A tryptophan on a loop of the target, bacterial dTDP-4-dehydrorhamnose 3,5-epimerase, marks the site addressed by this 68-residue minibinder. All structures and outcomes here are computed, with each effect resting on a prediction of the interface rather than a measurement.

Target sequence: MSFNESAQKKYAVQDYKPKRAIEGLEIVQLKRFNDDGGSMTELLRLDDGMAQALKGFKALQINYSVMEPLAIKAFHLHQRQTDVWYVPPADKLLLVVADVRKGSPSEGLVQRIVLGDGNSRLVRIPPGVAHGARNLRPATPTAIIYFVDVQFSTDETCDEGRLPWDHFGAQVWEVERG

Starting binder: RLELLEFPQVREEDGKYYVDVEEGTLMIIEASSGDYYFVALIPKGEDHAYDAVVMSPAALEALLEAVR

Predicted complex (target, then binder):
Amino acid sequence: MSFNESAQKKYAVQDYKPKRAIEGLEIVQLKRFNDDGGSMTELLRLDDGMAQALKGFKALQINYSVMEPLAIKAFHLHQRQTDVWYVPPADKLLLVVADVRKGSPSEGLVQRIVLGDGNSRLVRIPPGVAHGARNLRPATPTAIIYFVDVQFSTDETCDEGRLPWDHFGAQVWEVERG
Amino acid sequence: RLELLEFPQVREEDGKYYVDVEEGTLMIIEASSGDYYFVALIPKGEDHAYDAVVMSPAALEALLEAVR
């Protein structure tokens, strides 16, 4: 089905109070186990590479990345790759995701998700969803551990697309105040 | 007293400021809150920047004071 420019009209007849979420984006809350000497958090439980908590996701490469203070790195966009991101609770990162898939039910939706900051969560980012990050710690690096189901390659199979950091407007990076 | 370098011209378009530098063009956008700026480098031969940094007006002022 193609929308003939939904813009044509009246598409907004349904009305629920929906949680506006990008189709296929998944947030999984992880459990932290504490004791006198520290804590442990299981990130993924794998069976032959398949993640139990993320149906259909096979972890084929794991990356550790560090964002310097004040940095914005965006946007990454994959045709085939799913990313699964984790930021340690001691760190703080703004993840911005945007659905640029033509015909998606959530096409054009932009979400802003704070990772870390006392929470342990995974975010599954499907192919066709642009994603970028801003380190929200003003003087300290923020770590990102992310799992992917496509191994990095620089040859013709490379799946590392980019959009400019301000493609969805610079305002997506501004901190919201309560 | 060291001689100061010539300052590049600042261009403004749609609330964005552009300064040509040796490595390309700096693009600067004030956050709507007025509390900070986004600064990005568009490399020579490219039309866009893919990364940016956040910079407060106070940090810019402090840097200017430090180099005077």
């Amino acid at each position: 089905m193609s929308f003939n420019e939904s813009a044509q009209k009246k598409y907004a007849v349904q009305d629920y109070k929906p949680k506006r979420a990008i189709e296929g984006l998944e947030i999984v809350q992880l459990k932290r186990f504490n004791d006198d000497g520290g804590s442990m958090t299981e990130l993924l439980r794998l069976d032959d590479g398949m993640a139990q908590a993320l149906k259909g996701f096979k972890a084929l490469q794991i990356n550790y990345s560090v964002m310097e203070p004040l940095a914005i790195k965006a946007f990454h966009l994959h045709q085939r790759q799913t990313d699964v991101w984790y930021v340690p609770p001691a760190d703080k990162l703004l993840l911005v995701v945007a659905d640029v898939r033509k015909g998606s039910p959530s096409e054009g939706l932009v979400q802003r998700i704070v990772l870390g900051d006392g929470n342990s969560r995974l975010v599954r980012i499907p192919p066709g969803v642009a994603h970028g990050a801003r380190n929200l710690r003003p003087a300290t690096p923020t770590a990102i551990i992310y799992f992917v189901d496509v191994q990095f390659s620089t040859d013709e199979t490379c799946d590392e697309g980019r959009l400019p950091w301000d493609h969805f407007g610079a305002q997506v990076w501004e901190v919201e105040r309560g | 007293r060291l001689e100061l370098l010539e300052f590049p011209q600042v261009r403004e378009e749609d609330g964005k400021y552009y300064v040509d530098v040796e490595e390309g063009t700096l693009m600067i956008i004030e956050a709507s809150s007025g509390d900070y700026y986004f600064v990005a480098l568009i490399p020579k031969g490219e039309d866009h920047a893919y990364d940016a940094v956040v910079m407060s007006p106070a940090a810019l002022e402090a840097l200017l004071e430090a180099v005077r």

That tryptophan is the target's W165, and the site also includes a target strand running through A71 to A74. Each variant carries one binder mutation and is compared with the reference, the best design so far.

Problem. The binder's M27 rests against the target's W165. What follows from M to E at position 27?

Solution. The modelled interface holds steady, and the reference stays. E27 hydrogen-bonds to W165 but sits near the target's similarly charged D166, so gain and repulsion may cancel.

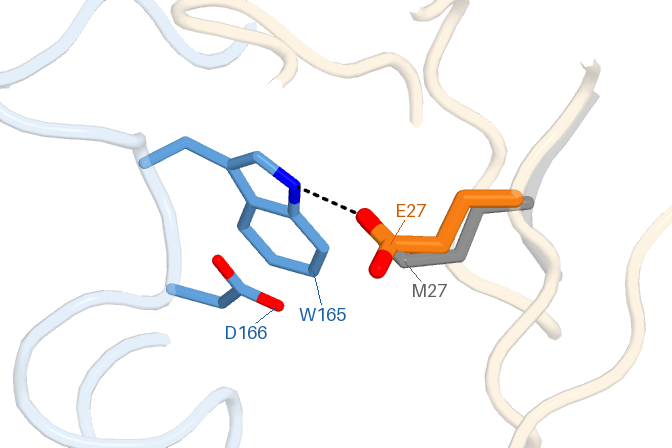
M to E at position 27 beside the target's W165 and D166, with the old side chain gray, the new one orange and target residues blue. Throughout, dashed lines are the polar contacts of just the one model drawn; only those that persist from model to model count as bonds in the text.

Problem. The binder's F38, on a strand, contacts the target's I72, W165, A170, W173 and E174. How does F to I at position 38 fare?

Solution. The modelled interface deteriorates, and F38 stays. The variant cannot be placed reliably; isoleucine probably fails to fill the space of the flat ring.

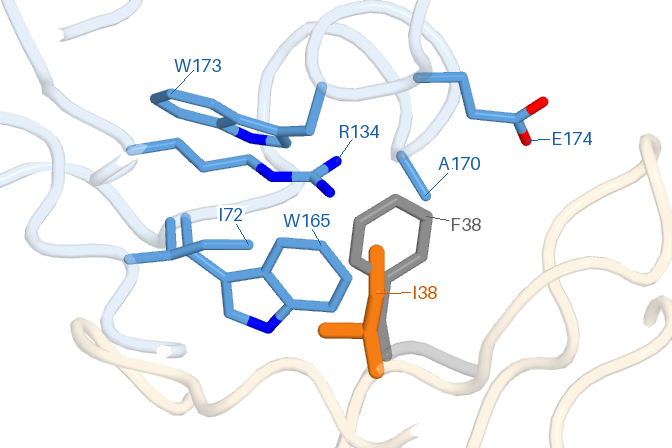
F to I at position 38, with the target's I72, W165, A170 and W173.

Problem. The binder's loop residue Y50 lies along the target's R162, L163 and P164, and its backbone hydrogen-bonds to A74 and R162. What does Y to Q at position 50 do?

Solution. The mutation is dropped because the modelled interface deteriorates. No dependable placement emerges. Glutamine could make the same backbone bonds, so the missing ring is the likely cause.

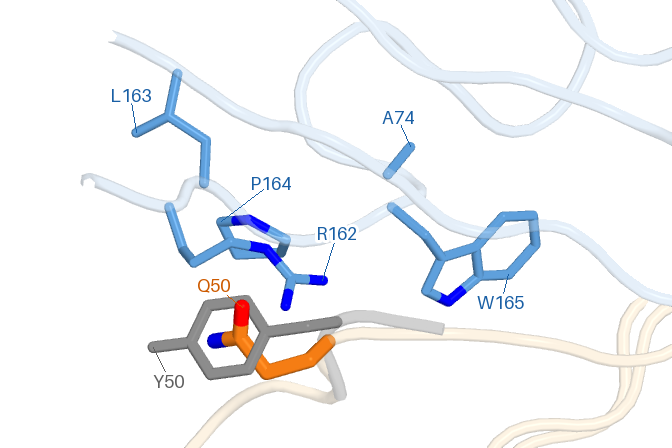
Y to Q at position 50, with the target's A74, R162, L163 and P164.

Problem. The binder's I29, on a strand, touches the target's W165 and A170. What about I to W at position 29?

Solution. Here the modelled interface deteriorates, so I29 remains. The variant's position is uncertain, perhaps because the indole is too bulky for this spot.

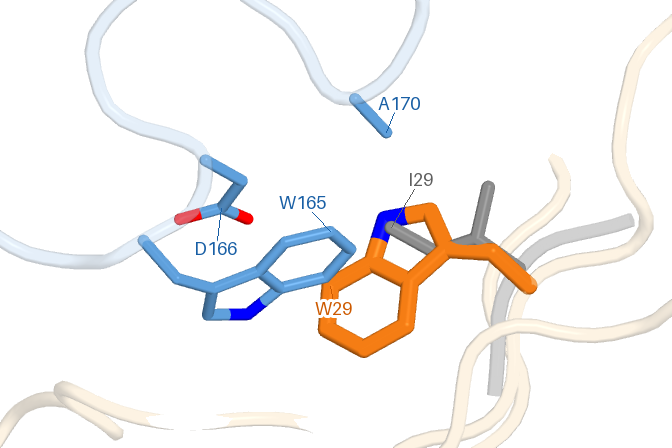
I to W at position 29, near the target's W165 and A170.

Problem. Take F to W at position 38, amid the target's I72, W165, A170, W173 and E174. What happens?

Solution. The modelled interface deteriorates and the reference stands. No trustworthy arrangement is found. With isoleucine also disfavored, the pocket seems to need phenylalanine's particular size and shape.

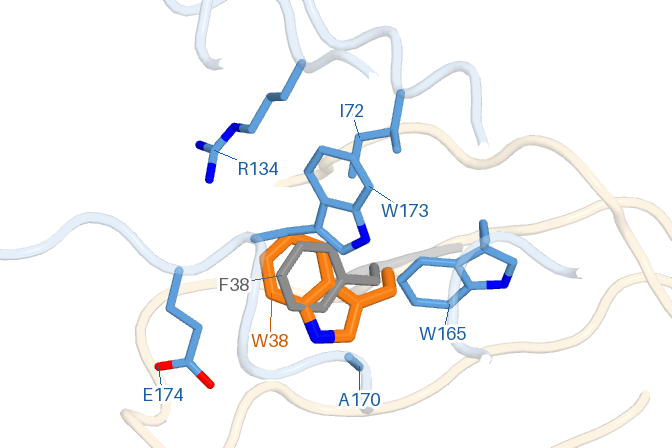
F to W at position 38, with the target's I72, W165, A170 and W173.

Problem. The binder's D51, on a strand, touches the target's K73, hydrogen-bonds to the A74 backbone and forms a salt bridge with R162. What comes of D to E at position 51?

Solution. The modelled interface improves, and this variant becomes the reference. E51 keeps only the K73 contact. The binder also loses Y50's backbone bond to R162 and V54's contact with the target's I72. These losses do not explain the gain, but suggest the salt bridge is dispensable.

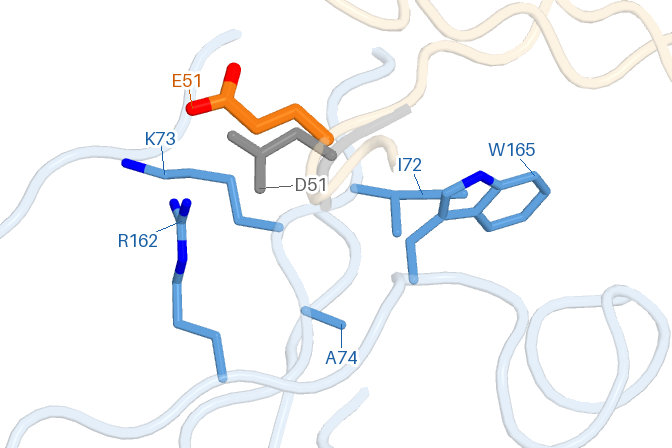
D to E at position 51, with the target's K73, A74 and R162.

Problem. The binder's E51 lies against the target's K73. What is the effect of E to Y at position 51?

Solution. The modelled interface improves greatly, and Y51 is carried forward. The tyrosine touches both K73 and the target's A71. Its ring plausibly covers the alanine and the lysine's hydrocarbon stem better than either acid does.

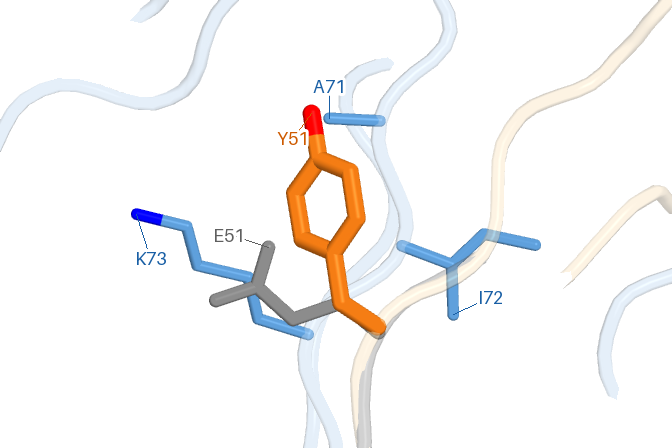
E to Y at position 51, beside the target's A71, I72 and K73.

Problem. The binder's Y50 still lines the target's R162, L163 and P164, with a backbone bond to A74. How does Y to E at position 50 compare?

Solution. The modelled interface deteriorates sharply, and Y50 is retained. The variant has no reliable placement. As with glutamine, losing the ring probably matters, and a possible charge pair with R162 does not compensate.

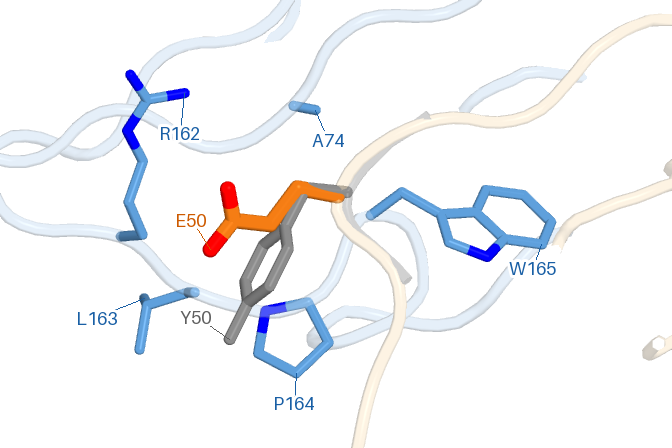
Y to E at position 50, with the target's A74, R162, L163 and P164.

Problem. The binder's loop residue Y36 hydrogen-bonds to the backbone of the target's V175. What follows from Y to M at position 36?

Solution. The reference stays, as the modelled interface deteriorates badly. M36 only grazes the target's R134, while contacts shift around the binder's M27 and V54. Methionine has no hydroxyl, so the lost hydrogen bond is a likely cause.

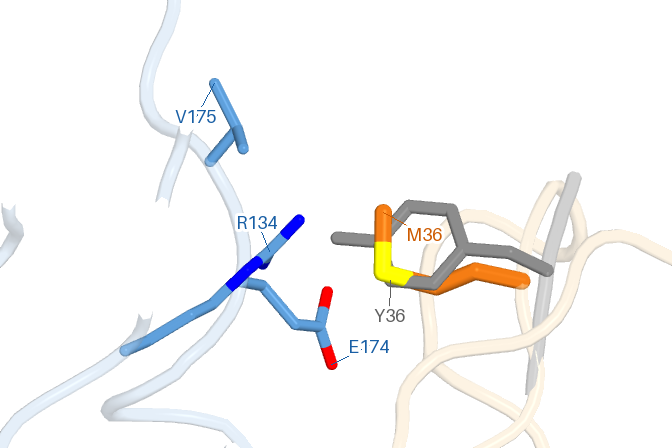
Y to M at position 36, with the target's R134, E174 and V175.

Problem. The binder's K16, on a strand, forms a salt bridge with the target's D166. What does K to Y at position 16 do?

Solution. The modelled interface is essentially unchanged, and K16 stays. Y16 merely brushes D166, and the binder's V53 gains contact with the target's L70. The salt bridge may contribute little.

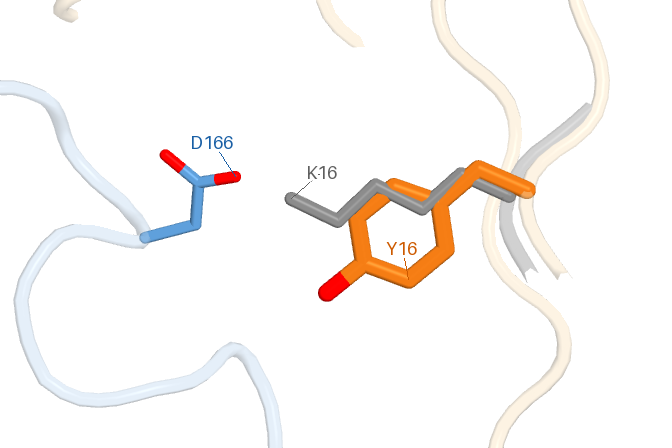
K to Y at position 16, near the target's D166.

Problem. Consider I to V at position 29, where the binder meets the target's W165 and A170. What results?

Solution. The modelled interface deteriorates steeply, and the mutation is discarded. V29 touches the same residues, with shifts around the binder's M27 and V54, so contacts hardly explain the drop. Together with tryptophan, the result suggests a narrow size tolerance.

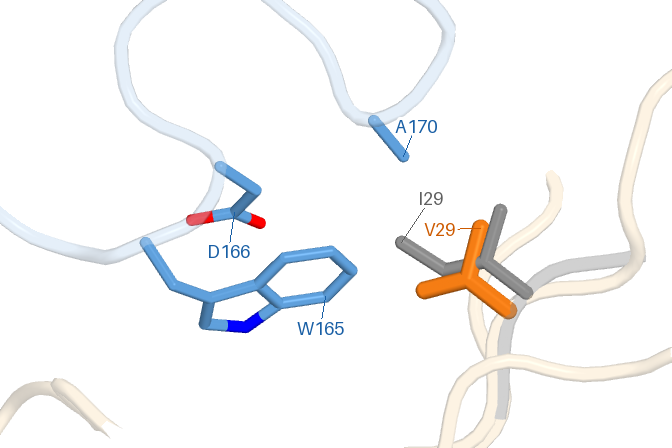
I to V at position 29, near the target's W165 and A170.

Problem. The binder's loop residue H48 rests against the target's P164. How does H to F at position 48 fare?

Solution. H48 is kept, for the modelled interface deteriorates severely. The variant cannot be positioned with confidence. Histidine's smaller, polar ring may suit this loop better, though the contacts leave the cause open.

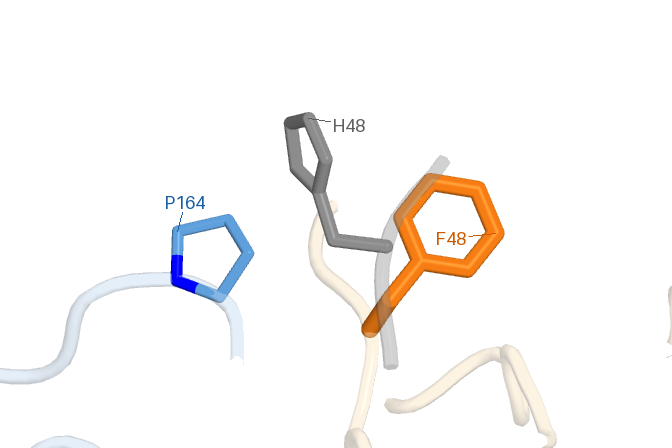
H to F at position 48 near the target's P164, with the variant overlaid on the earlier design's pose.

Problem. The binder's A49, in the same loop, shares a backbone hydrogen bond with the target's W165. What about A to E at position 49?

Solution. The modelled interface deteriorates greatly, leaving the reference in place. The bond disappears and E49 only skims the target's R162, although the binder's M27 gains contact with W165. A longer, charged side chain may displace the loop.

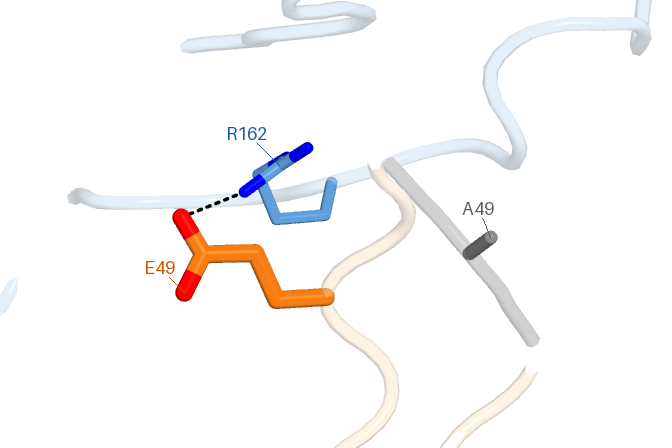
A to E at position 49 near the target's R162, with the old binder overlaid on the new pose.

Problem. The binder's V53, on a strand, lightly touches the target's L70 and A71. What comes of V to L at position 53?

Solution. Little changes in the modelled interface, and V53 remains. L53 settles against A71 and the binder's V54 reaches the target's R134, but these contacts appear to add little.

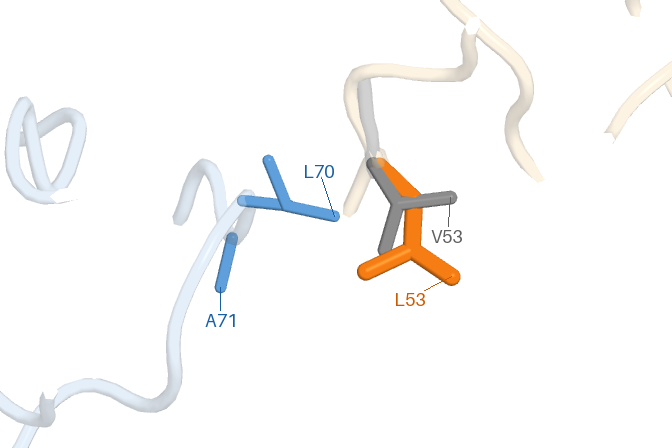
V to L at position 53, beside the target's L70 and A71.

Problem. In the reference, the binder's M27 only grazes the target's W165 and D166. What is the effect of M to V at position 27?

Solution. The modelled interface neither improves nor deteriorates appreciably, so M27 stays. V27 makes no consistent target contact. Like glutamate, it suggests a peripheral, tolerant position.

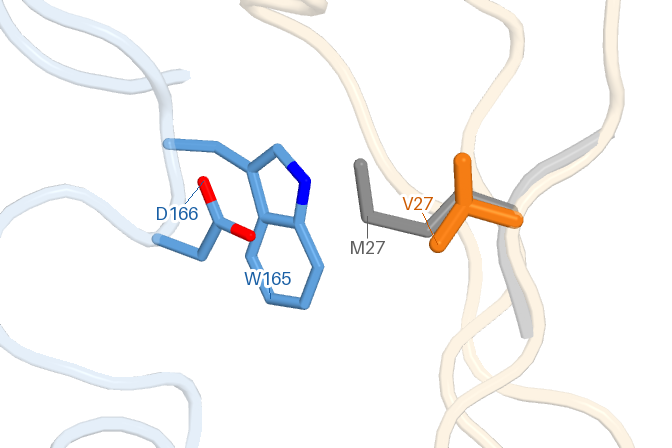
M to V at position 27, near the target's W165 and D166.

The best design differs from the start only by D to Y at position 51, reached through E. Its modelled interface is confidently predicted and greatly improved.

Final binder: RLELLEFPQVREEDGKYYVDVEEGTLMIIEASSGDYYFVALIPKGEDHAYYAVVMSPAALEALLEAVR

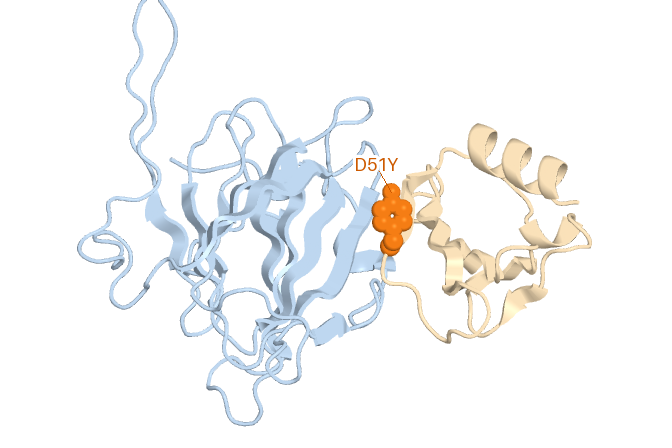
The final complex, with the target pale blue, the binder pale orange and the changed side chain as orange spheres.

The predictions favor a binder that surrounds the target's W165 with closely fitted nonpolar side chains, notably F38 and I29; both smaller and larger replacements fare worse. They favor tyrosine at binder position 51 over the target's A71 and K73, at 50 along R162 to P164, and at 36 for a hydrogen bond to V175. The binder's H48 and small A49 are best retained beside the target's P164 and W165.

The binder's A52 and V54 pair through their backbones with the target's I72 and L70, while its S32 and D35 engage E174 and R177, though these positions are untested. Binder positions 16, 27 and 53 tolerate the mutations tried. The predictions argue against resizing the nonpolar core, putting phenylalanine at 48, or placing acids at 49 to 51 simply because the target's R162 and K73 are nearby.